# Mutating a nanobody against a DDE family transposase

The starting design is a nanobody modelled with all three CDR loops against a DDE family transposase from Streptomycetaceae, possibly a single domain of that protein. Every structure and every shift in binding described here comes from computation, not experiment.

Target: MFAVELSFTVDRVGVPPSTETVEASVLRNGCGGRTRLEHLRVRRIAQAMFVVAFLAARTAGDASDFARRIGWQVSAELRHLQYIGQRVWTGDDF

Starting nanobody: QVQLQESGGGLVQAGGSLRLSCAASERTVVILSMGWFRQGPGKEREFAAAIDFFWETTYYADSVKGRFTISRDNDKNTVYLQMNSLKPDDTAVYYCAADTRIRRRGLPEESVYDYWGQGTQVTVSS

A model of the two together, with the target as the first chain:
Amino acid sequence: MFAVELSFTVDRVGVPPSTETVEASVLRNGCGGRTRLEHLRVRRIAQAMFVVAFLAARTAGDASDFARRIGWQVSAELRHLQYIGQRVWTGDDF
Amino acid sequence: QVQLQESGGGLVQAGGSLRLSCAASERTVVILSMGWFRQGPGKEREFAAAIDFFWETTYYADSVKGRFTISRDNDKNTVYLQMNSLKPDDTAVYYCAADTRIRRRGLPEESVYDYWGQGTQVTVSS
């Protein structure tokens, strides 16, 4: 089990997507393949949007590749949201 | 860089109440959680309360549960610690701390906080 953190900046101008809209976009783009999305949590804090996704993946590399792909896909799909990076956690690092 | 300023400390009789504030000034970094730690005379600094902005959860040390309440002002980068039913053992310097990363849910360790205020003295007389 891996947790991946996706970070986006939210445009200062315009109407940014709701956390529910971002959640739906992650779910749509996260289905299929060997890496399975188990749970996610989306929060807007100040001018940032954060997604933490819990993944059944074989390796940290697969989790990172999943996160990078989803981050770009969500940012391409939704206006006023720019993907800026990801960080991979392991469940055993706590 | 985040700078934190505590306020609201002072002298109060046992059974009384105080409200501490911690304001974060001029930030280029998103704060993800804030907490309060305290150091009593001759004691190690210990956790009192925290609020996580991502998980939207609050945490309290057993010694303050039911008496202290942490809250935030969403429009200002300010957290508050409402301290009720104060006891002489609550006498301490209270420090505000801030974390700029998302953490797993659970009682926060002191080591996760990168930014600290200078502290405010709370003295509870018997």
């Amino acid at each position: 089990m891996f947790a991946v953190e996706l970070s986006f900046t939210v445009d200062r101008v315009g109407v940014p997507p709701s956390t529910e809209t971002v959640e739906a976009s992650v779910l749509r783009n996260g289905c299929g393949g060997r890496t399975r999305l188990e749970h996610l949590r989306v929060r807007r804090i100040a001018q940032a949007m954060f997604v933490v996704a819990f993944l059944a993946a074989r390796t940290a590399g697969d989790a990172s590749d999943f996160a990078r792909r989803i981050g770009w896909q969500v940012s391409a799909e939704l206006r006023h949201l720019q993907y800026i990076g990801q960080r991979v956690w392991t469940g055993d690092d706590f | 860089q985040v700078q934190l300023q505590e306020s609201g400390g002072g002298l109060v009789q046992a059974g009384g109440s105080l409200r501490l504030s911690c304001a974060a000034s001029e930030r280029t970094v998103v704060i993800l959680s804030m907490g309060w730690f305290r150091q009593g005379p001759g004691k190690e600094r210990e956790f009192a309360a925290a609020i996580d902005f991502f998980w939207e959860t609050t945490y309290y040390a057993d010694s303050v549960k039911g008496r202290f309440t942490i809250s935030r002002d969403n429009d200002k980068n300010t957290v508050y610690l409402q301290m009720n039913s104060l006891k002489p053992d609550d006498t301490a310097v209270y420090y505000c701390a801030a974390d700029t990363r998302i953490r797993r849910r659970g009682l926060p360790e002191e080591s996760v906080y990168d930014y600290w205020g200078q502290g405010t003295q709370v003295t509870v007389s018997s």

Numbering runs sequentially along each chain, without an antibody scheme. The binder's Val30 and Leu32 (CDR1), Phe53 and Phe54 (CDR2) and Ile102 (CDR3) cover a hydrophobic patch on the target's strands, formed by Ile45, Phe50 and Val52. CDR2 also meets target Arg41 and Arg43, while CDR3 reaches target Trp89 and Phe94 in loops.

## I102K and R104L

Binder Ile102 touches target Glu5, Phe50, Val52 and Trp89, while Arg104 lies against target Phe94 and hydrogen-bonds to the Gly91 backbone. What if they become lysine and leucine?

The design ranks far worse, with no reliable binding position. Burying lysine's charge among mostly hydrophobic residues is a likely cost, though either mutation could be responsible.

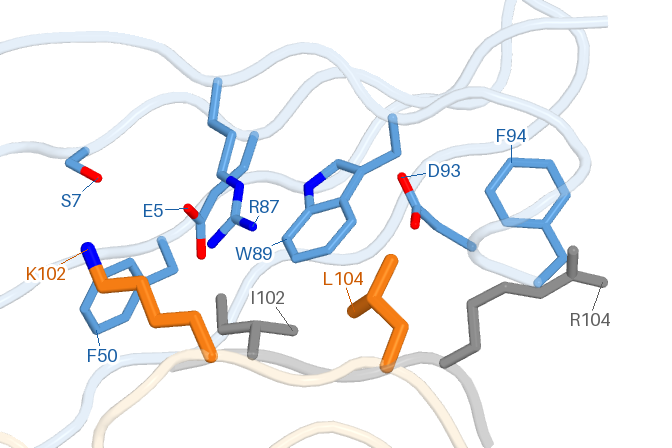
I102K and R104L near target Phe50, Trp89 and Phe94, with old side chains gray, new ones orange and target residues blue. Throughout, dashed lines are the polar contacts of just the one model drawn; the discussion ignores those that don't recur across predictions.

## L32W and F54G

Binder Leu32 touches target Phe50. Binder Phe54 nestles among target Arg41, Arg43, Ile45, Phe50 and Val52, with a backbone hydrogen bond to Arg43. What comes of enlarging the first to tryptophan and reducing the second to glycine?

Predicted affinity falls, and the nanobody sits differently. Gly54 only grazes target Val42, while Trp32 meets target Arg41, Val42, Arg43, Phe50 and Val52, with a backbone hydrogen bond to Arg41. Tryptophan may partly stand in for the missing ring.

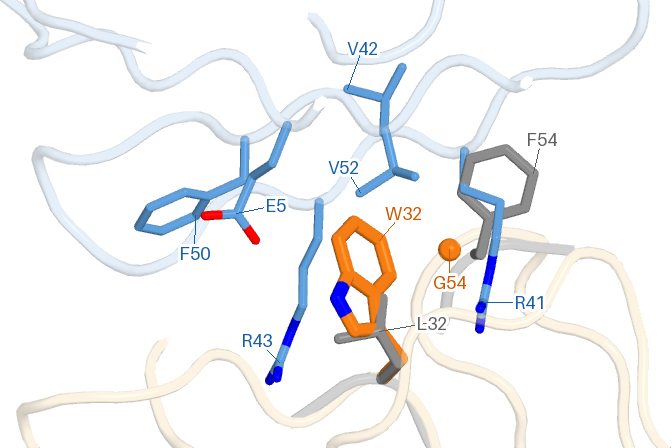
L32W and F54G near target Arg41, Arg43 and Phe50, with the old binder laid onto the new pose.

## F54L

Can leucine replace binder Phe54 between the target's arginines and hydrophobic patch?

This design ranks far worse and cannot be placed with confidence. Leucine is hydrophobic too, but probably lacks the reach and flat face needed here.

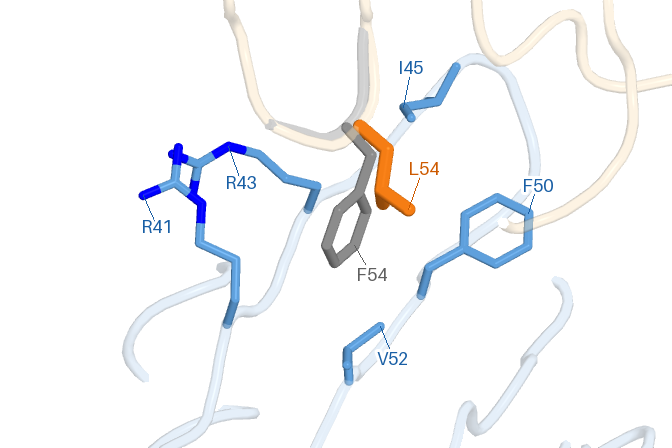
F54L overlaid on the parent pose, with target Arg41, Arg43 and Phe50.

## L32Y

How does tyrosine fare in place of binder Leu32, beside target Phe50?

Predicted affinity falls sharply, and no dependable pose emerges. With binder Phe54 still present, another large ring may crowd the interface.

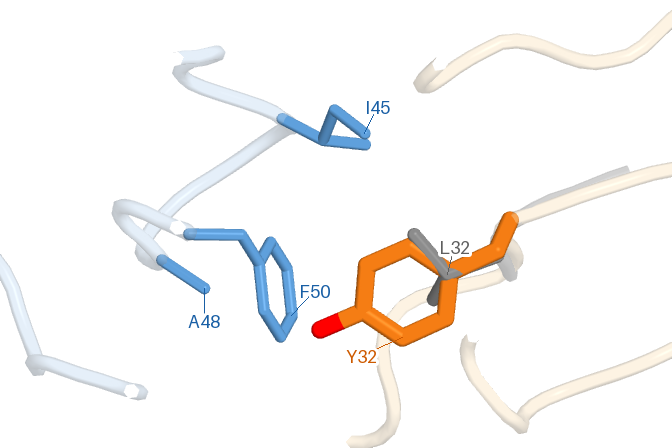
L32Y overlaid on the parent pose, with target Ile45, Ala48 and Phe50.

## E109S

Binder Glu109 in CDR3 has no lasting contact with the target. What does serine do there?

The ranking hardly moves, and the mutation is not kept. Serine also stays clear of the target, which probably explains why.

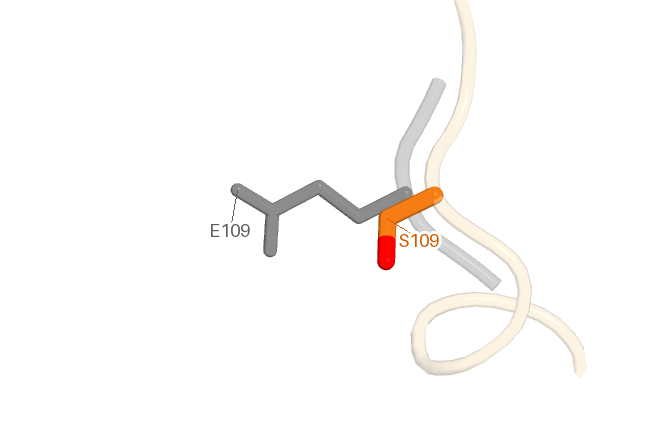
E109S, with no target residue close enough to draw.

## F53V and I102L

Binder Phe53 rests on target Ile45, and Ile102 on target Glu5, Phe50, Val52 and Trp89. What happens with valine and leucine in their places?

The pair ranks far worse, leaving the binding position uncertain. Both sites remain hydrophobic, so size or shape likely matters at one or both.

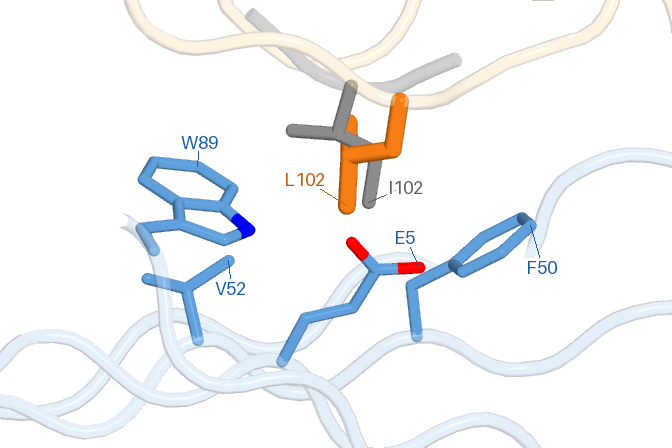
I102L beside target Glu5, Phe50, Val52 and Trp89.

## R105K

What if binder Arg105, which makes no consistent target contact, becomes lysine?

Predicted affinity is essentially unchanged. Lysine keeps the charge and likewise finds no steady partner. The starting design remains the parent sequence.

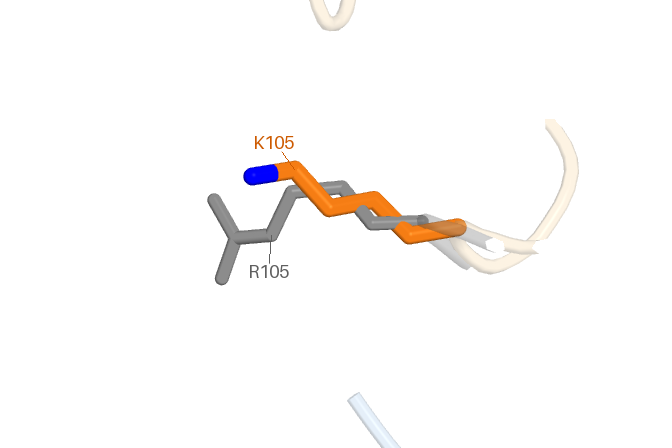
R105K, with no target residue within drawing range.

## T28G and R104Y

Binder Thr28 has no steady target contact, while Arg104 engages target Phe94 and the Gly91 backbone. How do glycine at 28 and tyrosine at 104 compare?

The design ranks better and becomes the parent sequence. Tyr104 lies against target Glu5, Trp89 and Phe94 and hydrogen-bonds to Glu5, while Gly28 stays off the target. Binder Leu32 also gains contact with target Ile45, and binder Glu56 a salt bridge to target Arg41. An aromatic ring plausibly suits the aromatic neighbours, although glycine could contribute by reshaping CDR1.

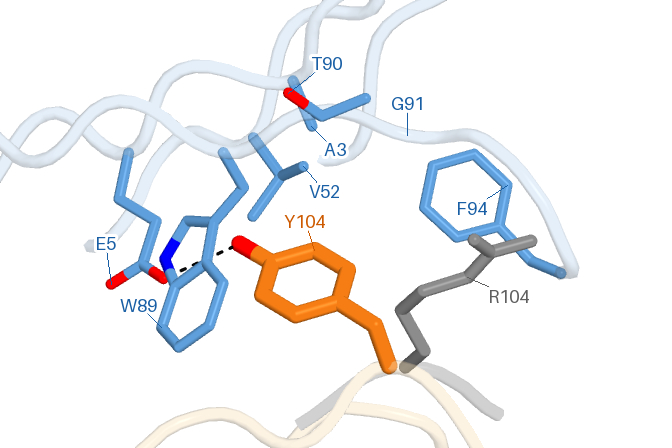
R104Y among target Glu5, Trp89, Gly91 and Phe94.

## W55Q

Binder Trp55 leans on target Arg41 and the target's own Phe54. What does glutamine do in its place?

Predicted affinity falls steeply, with no trustworthy pose. Tryptophan's broad ring probably gives the arginine a surface that a slim, polar side chain cannot.

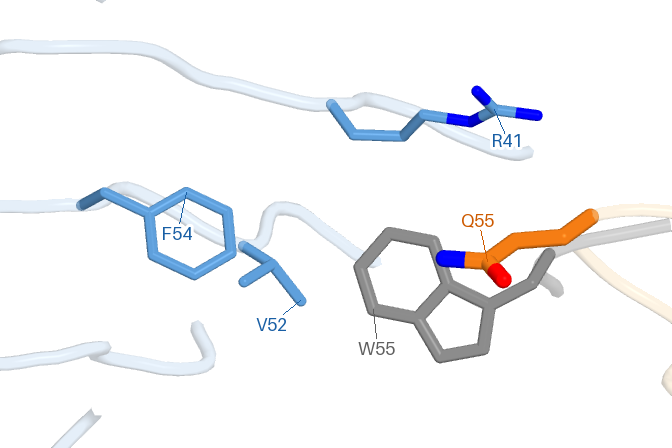
W55Q overlaid on the parent pose, with target Arg41, Val52 and Phe54.

## E56Q

Binder Glu56 forms salt bridges with target Arg41 and Arg43 and lies along Arg43. What follows when glutamine removes its charge?

Predicted affinity rises, and E56Q joins the parent sequence. Gln56 still rests on target Arg43 and hydrogen-bonds to it. The contacts alone do not explain the gain, but a neutral amide may cost less to pull out of water.

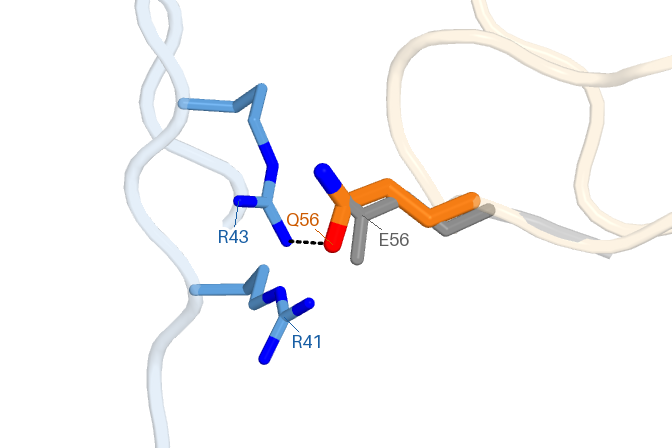
E56Q beside target Arg41 and Arg43.

## F54M

How does flexible methionine do in place of binder Phe54, among target Arg41, Arg43, Ile45, Phe50 and Val52?

It ranks far worse, and the complex is no longer well defined. A thin chain probably cannot fill the space as a rigid ring does.

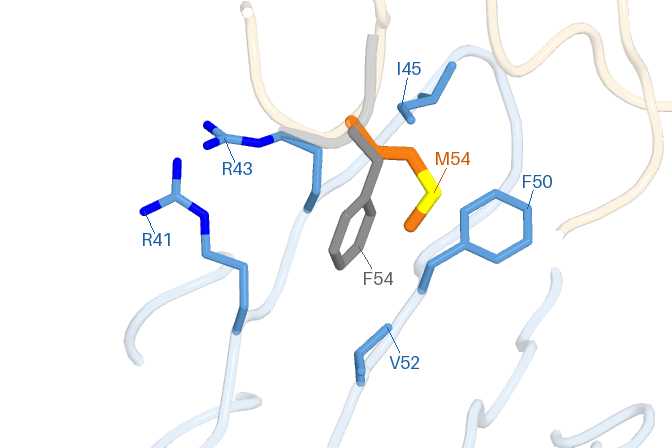
F54M overlaid on the parent pose, with target Ile45, Phe50 and Val52.

## F54N

What about asparagine for binder Phe54, putting an amide beside the same target arginines?

Predicted affinity falls a long way, and no clear pose remains. Any new hydrogen bonds seem unable to repay the lost cover over the hydrophobic patch.

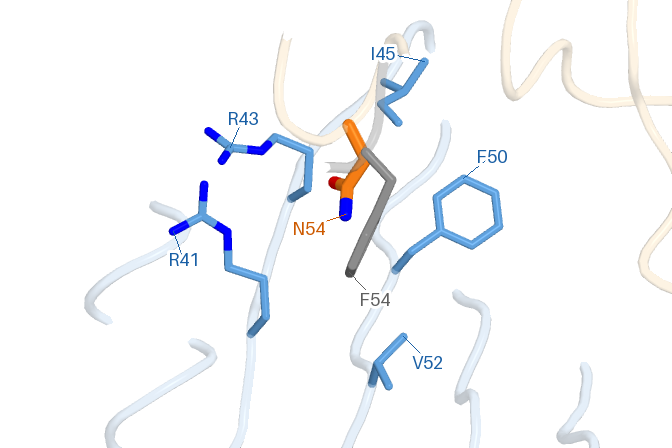
F54N overlaid on the parent pose, with target Arg41, Arg43 and Val52.

## F54D

Binder Phe54 touches the target's positively charged Arg41 and Arg43. What does a negative aspartate do there?

The design ranks far worse and has no settled placement. Aspartate is short, and its charge probably sits poorly beside target Ile45, Phe50 and Val52.

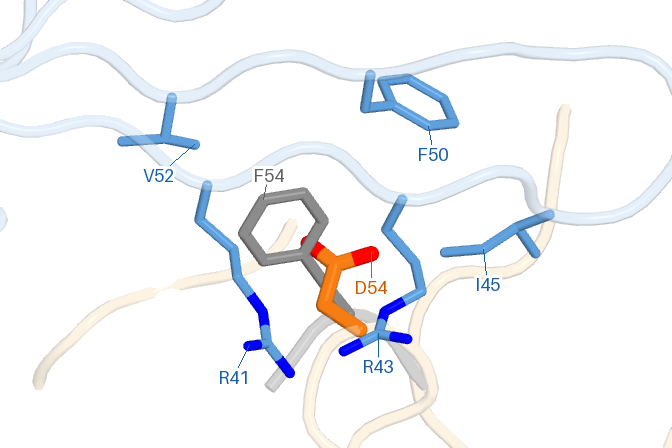
F54D overlaid on the parent pose, with target Arg41, Arg43 and Ile45.

## L32I

Binder Leu32 now touches target Ile45 and Phe50. What changes with its isomer, isoleucine?

This design ranks better and is carried forward. Ile32 touches only target Phe50. Elsewhere, binder Tyr104 gains a backbone-to-backbone hydrogen bond with target Asp93, and binder Trp55 loses a contact with target Val52. Branching nearer the backbone may subtly reseat the loops, though the local contacts show no obvious cause.

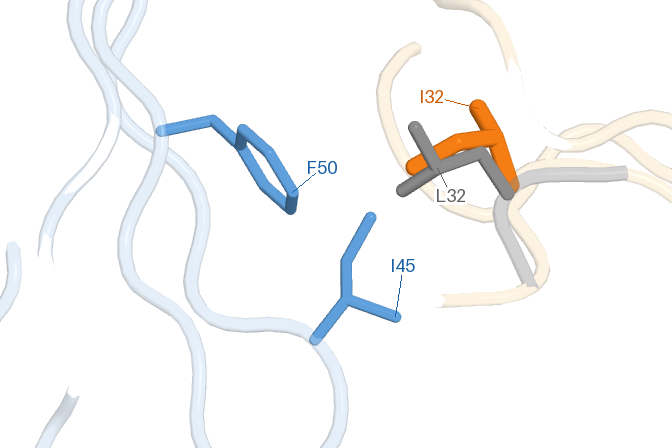
L32I beside target Ile45 and Phe50.

## Q56Y and R105V

Binder Gln56 hydrogen-bonds to target Arg43, and Arg105 now brushes target Phe94. What if they become tyrosine and valine?

There is a large fall in predicted affinity, and the pose is unreliable. Tyrosine may crowd target Arg43, or valine may distort CDR3, but the effects cannot be separated.

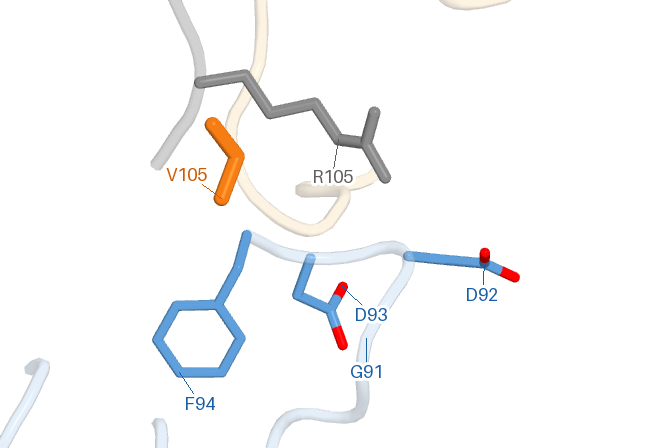
R105V overlaid on the parent pose, with target Gly91, Asp92, Asp93 and Phe94.

## F54M with Ile32 present

Binder Phe54 keeps its contacts with the target's arginines and hydrophobic patch. How does methionine fare now that the parent sequence carries Ile32?

Again it ranks far worse, without a credible pose. The change at 32 apparently does not make the ring dispensable.

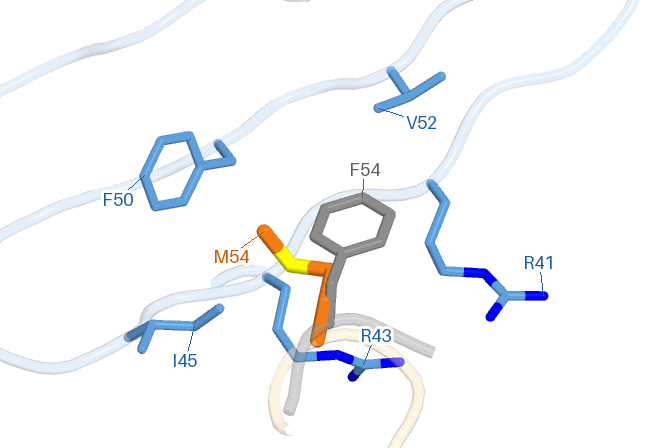
F54M overlaid on the parent pose, with target Arg41, Arg43 and Phe50.

## W55Y and Y104L

Binder Trp55 rests on target Arg41, while Tyr104 meets target Trp89 and Phe94 and bonds to the Asp93 backbone. What do tyrosine at 55 and leucine at 104 bring?

The design ranks worse. Tyr55 only skims target Arg41, and Leu104 keeps both aromatic neighbours but loses the backbone bond. A salt bridge from binder Arg101 to target Asp93 also disappears. Either smaller side chain could be loosening the fit.

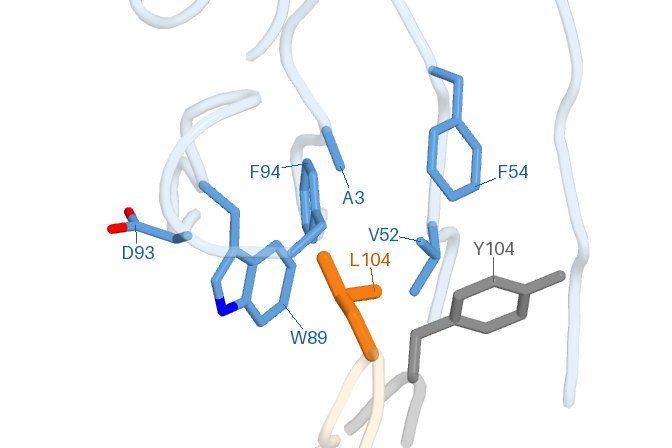
Y104L beside target Trp89, Asp93 and Phe94.

## F54L with Ile32 present

With Gly28, Ile32, Gln56 and Tyr104 in the parent sequence, can leucine take over from binder Phe54 against the target's strands?

Predicted affinity falls heavily, and placement is uncertain, as it was with leucine before. Hydrophobicity alone seems insufficient here.

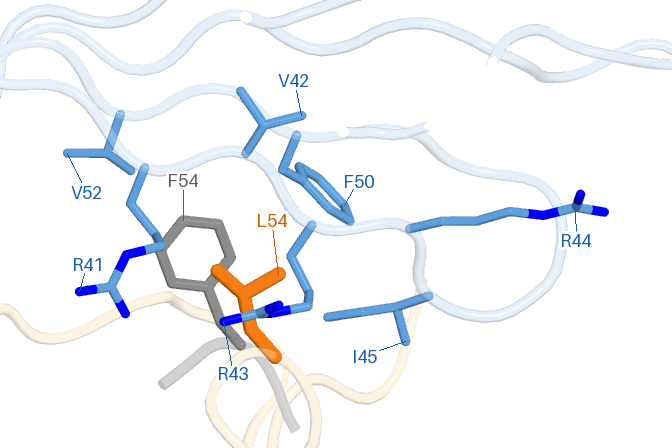
F54L overlaid on the parent pose, with target Arg41, Arg43, Ile45 and Phe50.

## F54Q and I102H

Binder Phe54 and Ile102 both touch target Phe50 and Val52. What happens when they become glutamine and histidine?

The design ranks far worse, with no convincing binding position. Both mutations bring polar groups to the hydrophobic patch, a likely cost that cannot be assigned to either alone.

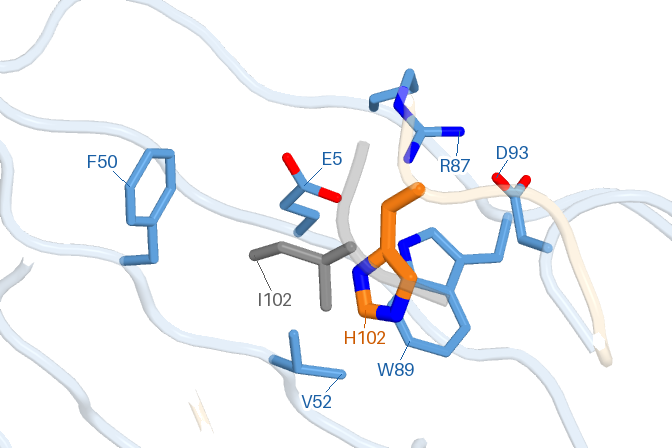
I102H overlaid on the parent pose, with target Glu5, Phe50, Val52 and Trp89.

## The resulting design and what the target wants

The best design carries T28G, L32I, E56Q and R104Y. It ranks far better than the start, and its interface is predicted with confidence.

Final nanobody: QVQLQESGGGLVQAGGSLRLSCAASERGVVIISMGWFRQGPGKEREFAAAIDFFWQTTYYADSVKGRFTISRDNDKNTVYLQMNSLKPDDTAVYYCAADTRIRYRGLPEESVYDYWGQGTQVTVSS

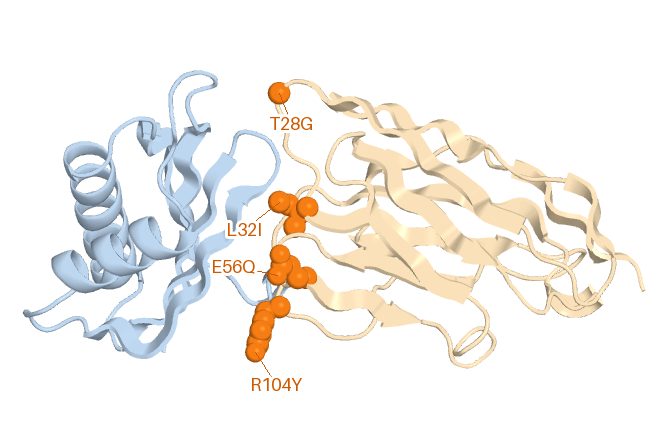
The whole final complex, with the target pale blue, the binder pale orange and side chains that differ from the start as orange spheres.

The predictions favor closely fitted hydrophobic cover over target Ile45, Phe50 and Val52. Binder Phe54 is central, linking that patch to target Arg41 and Arg43, and every replacement tried alone ranks far worse. Binder Val30, Ile32, Phe53 and Ile102 complete the cover. Isoleucine is preferred to leucine at 32, while the evidence for 53 and 102 comes from paired mutations, and 30 is untested.

Beside the target's arginines, the predictions favor a broad tryptophan at binder position 55 and a neutral, hydrogen-bonding glutamine at 56. Tyrosine at 104 appears to suit target Trp89 and Phe94, though it is never tested alone. They disfavor giving up the ring at 54, adding a bulky aromatic at 32 and, probably, placing polar groups at 102. Opposite charge is no sure guide: despite the nearby arginines, neutral side chains rank above the acidic ones tried at both 54 and 56.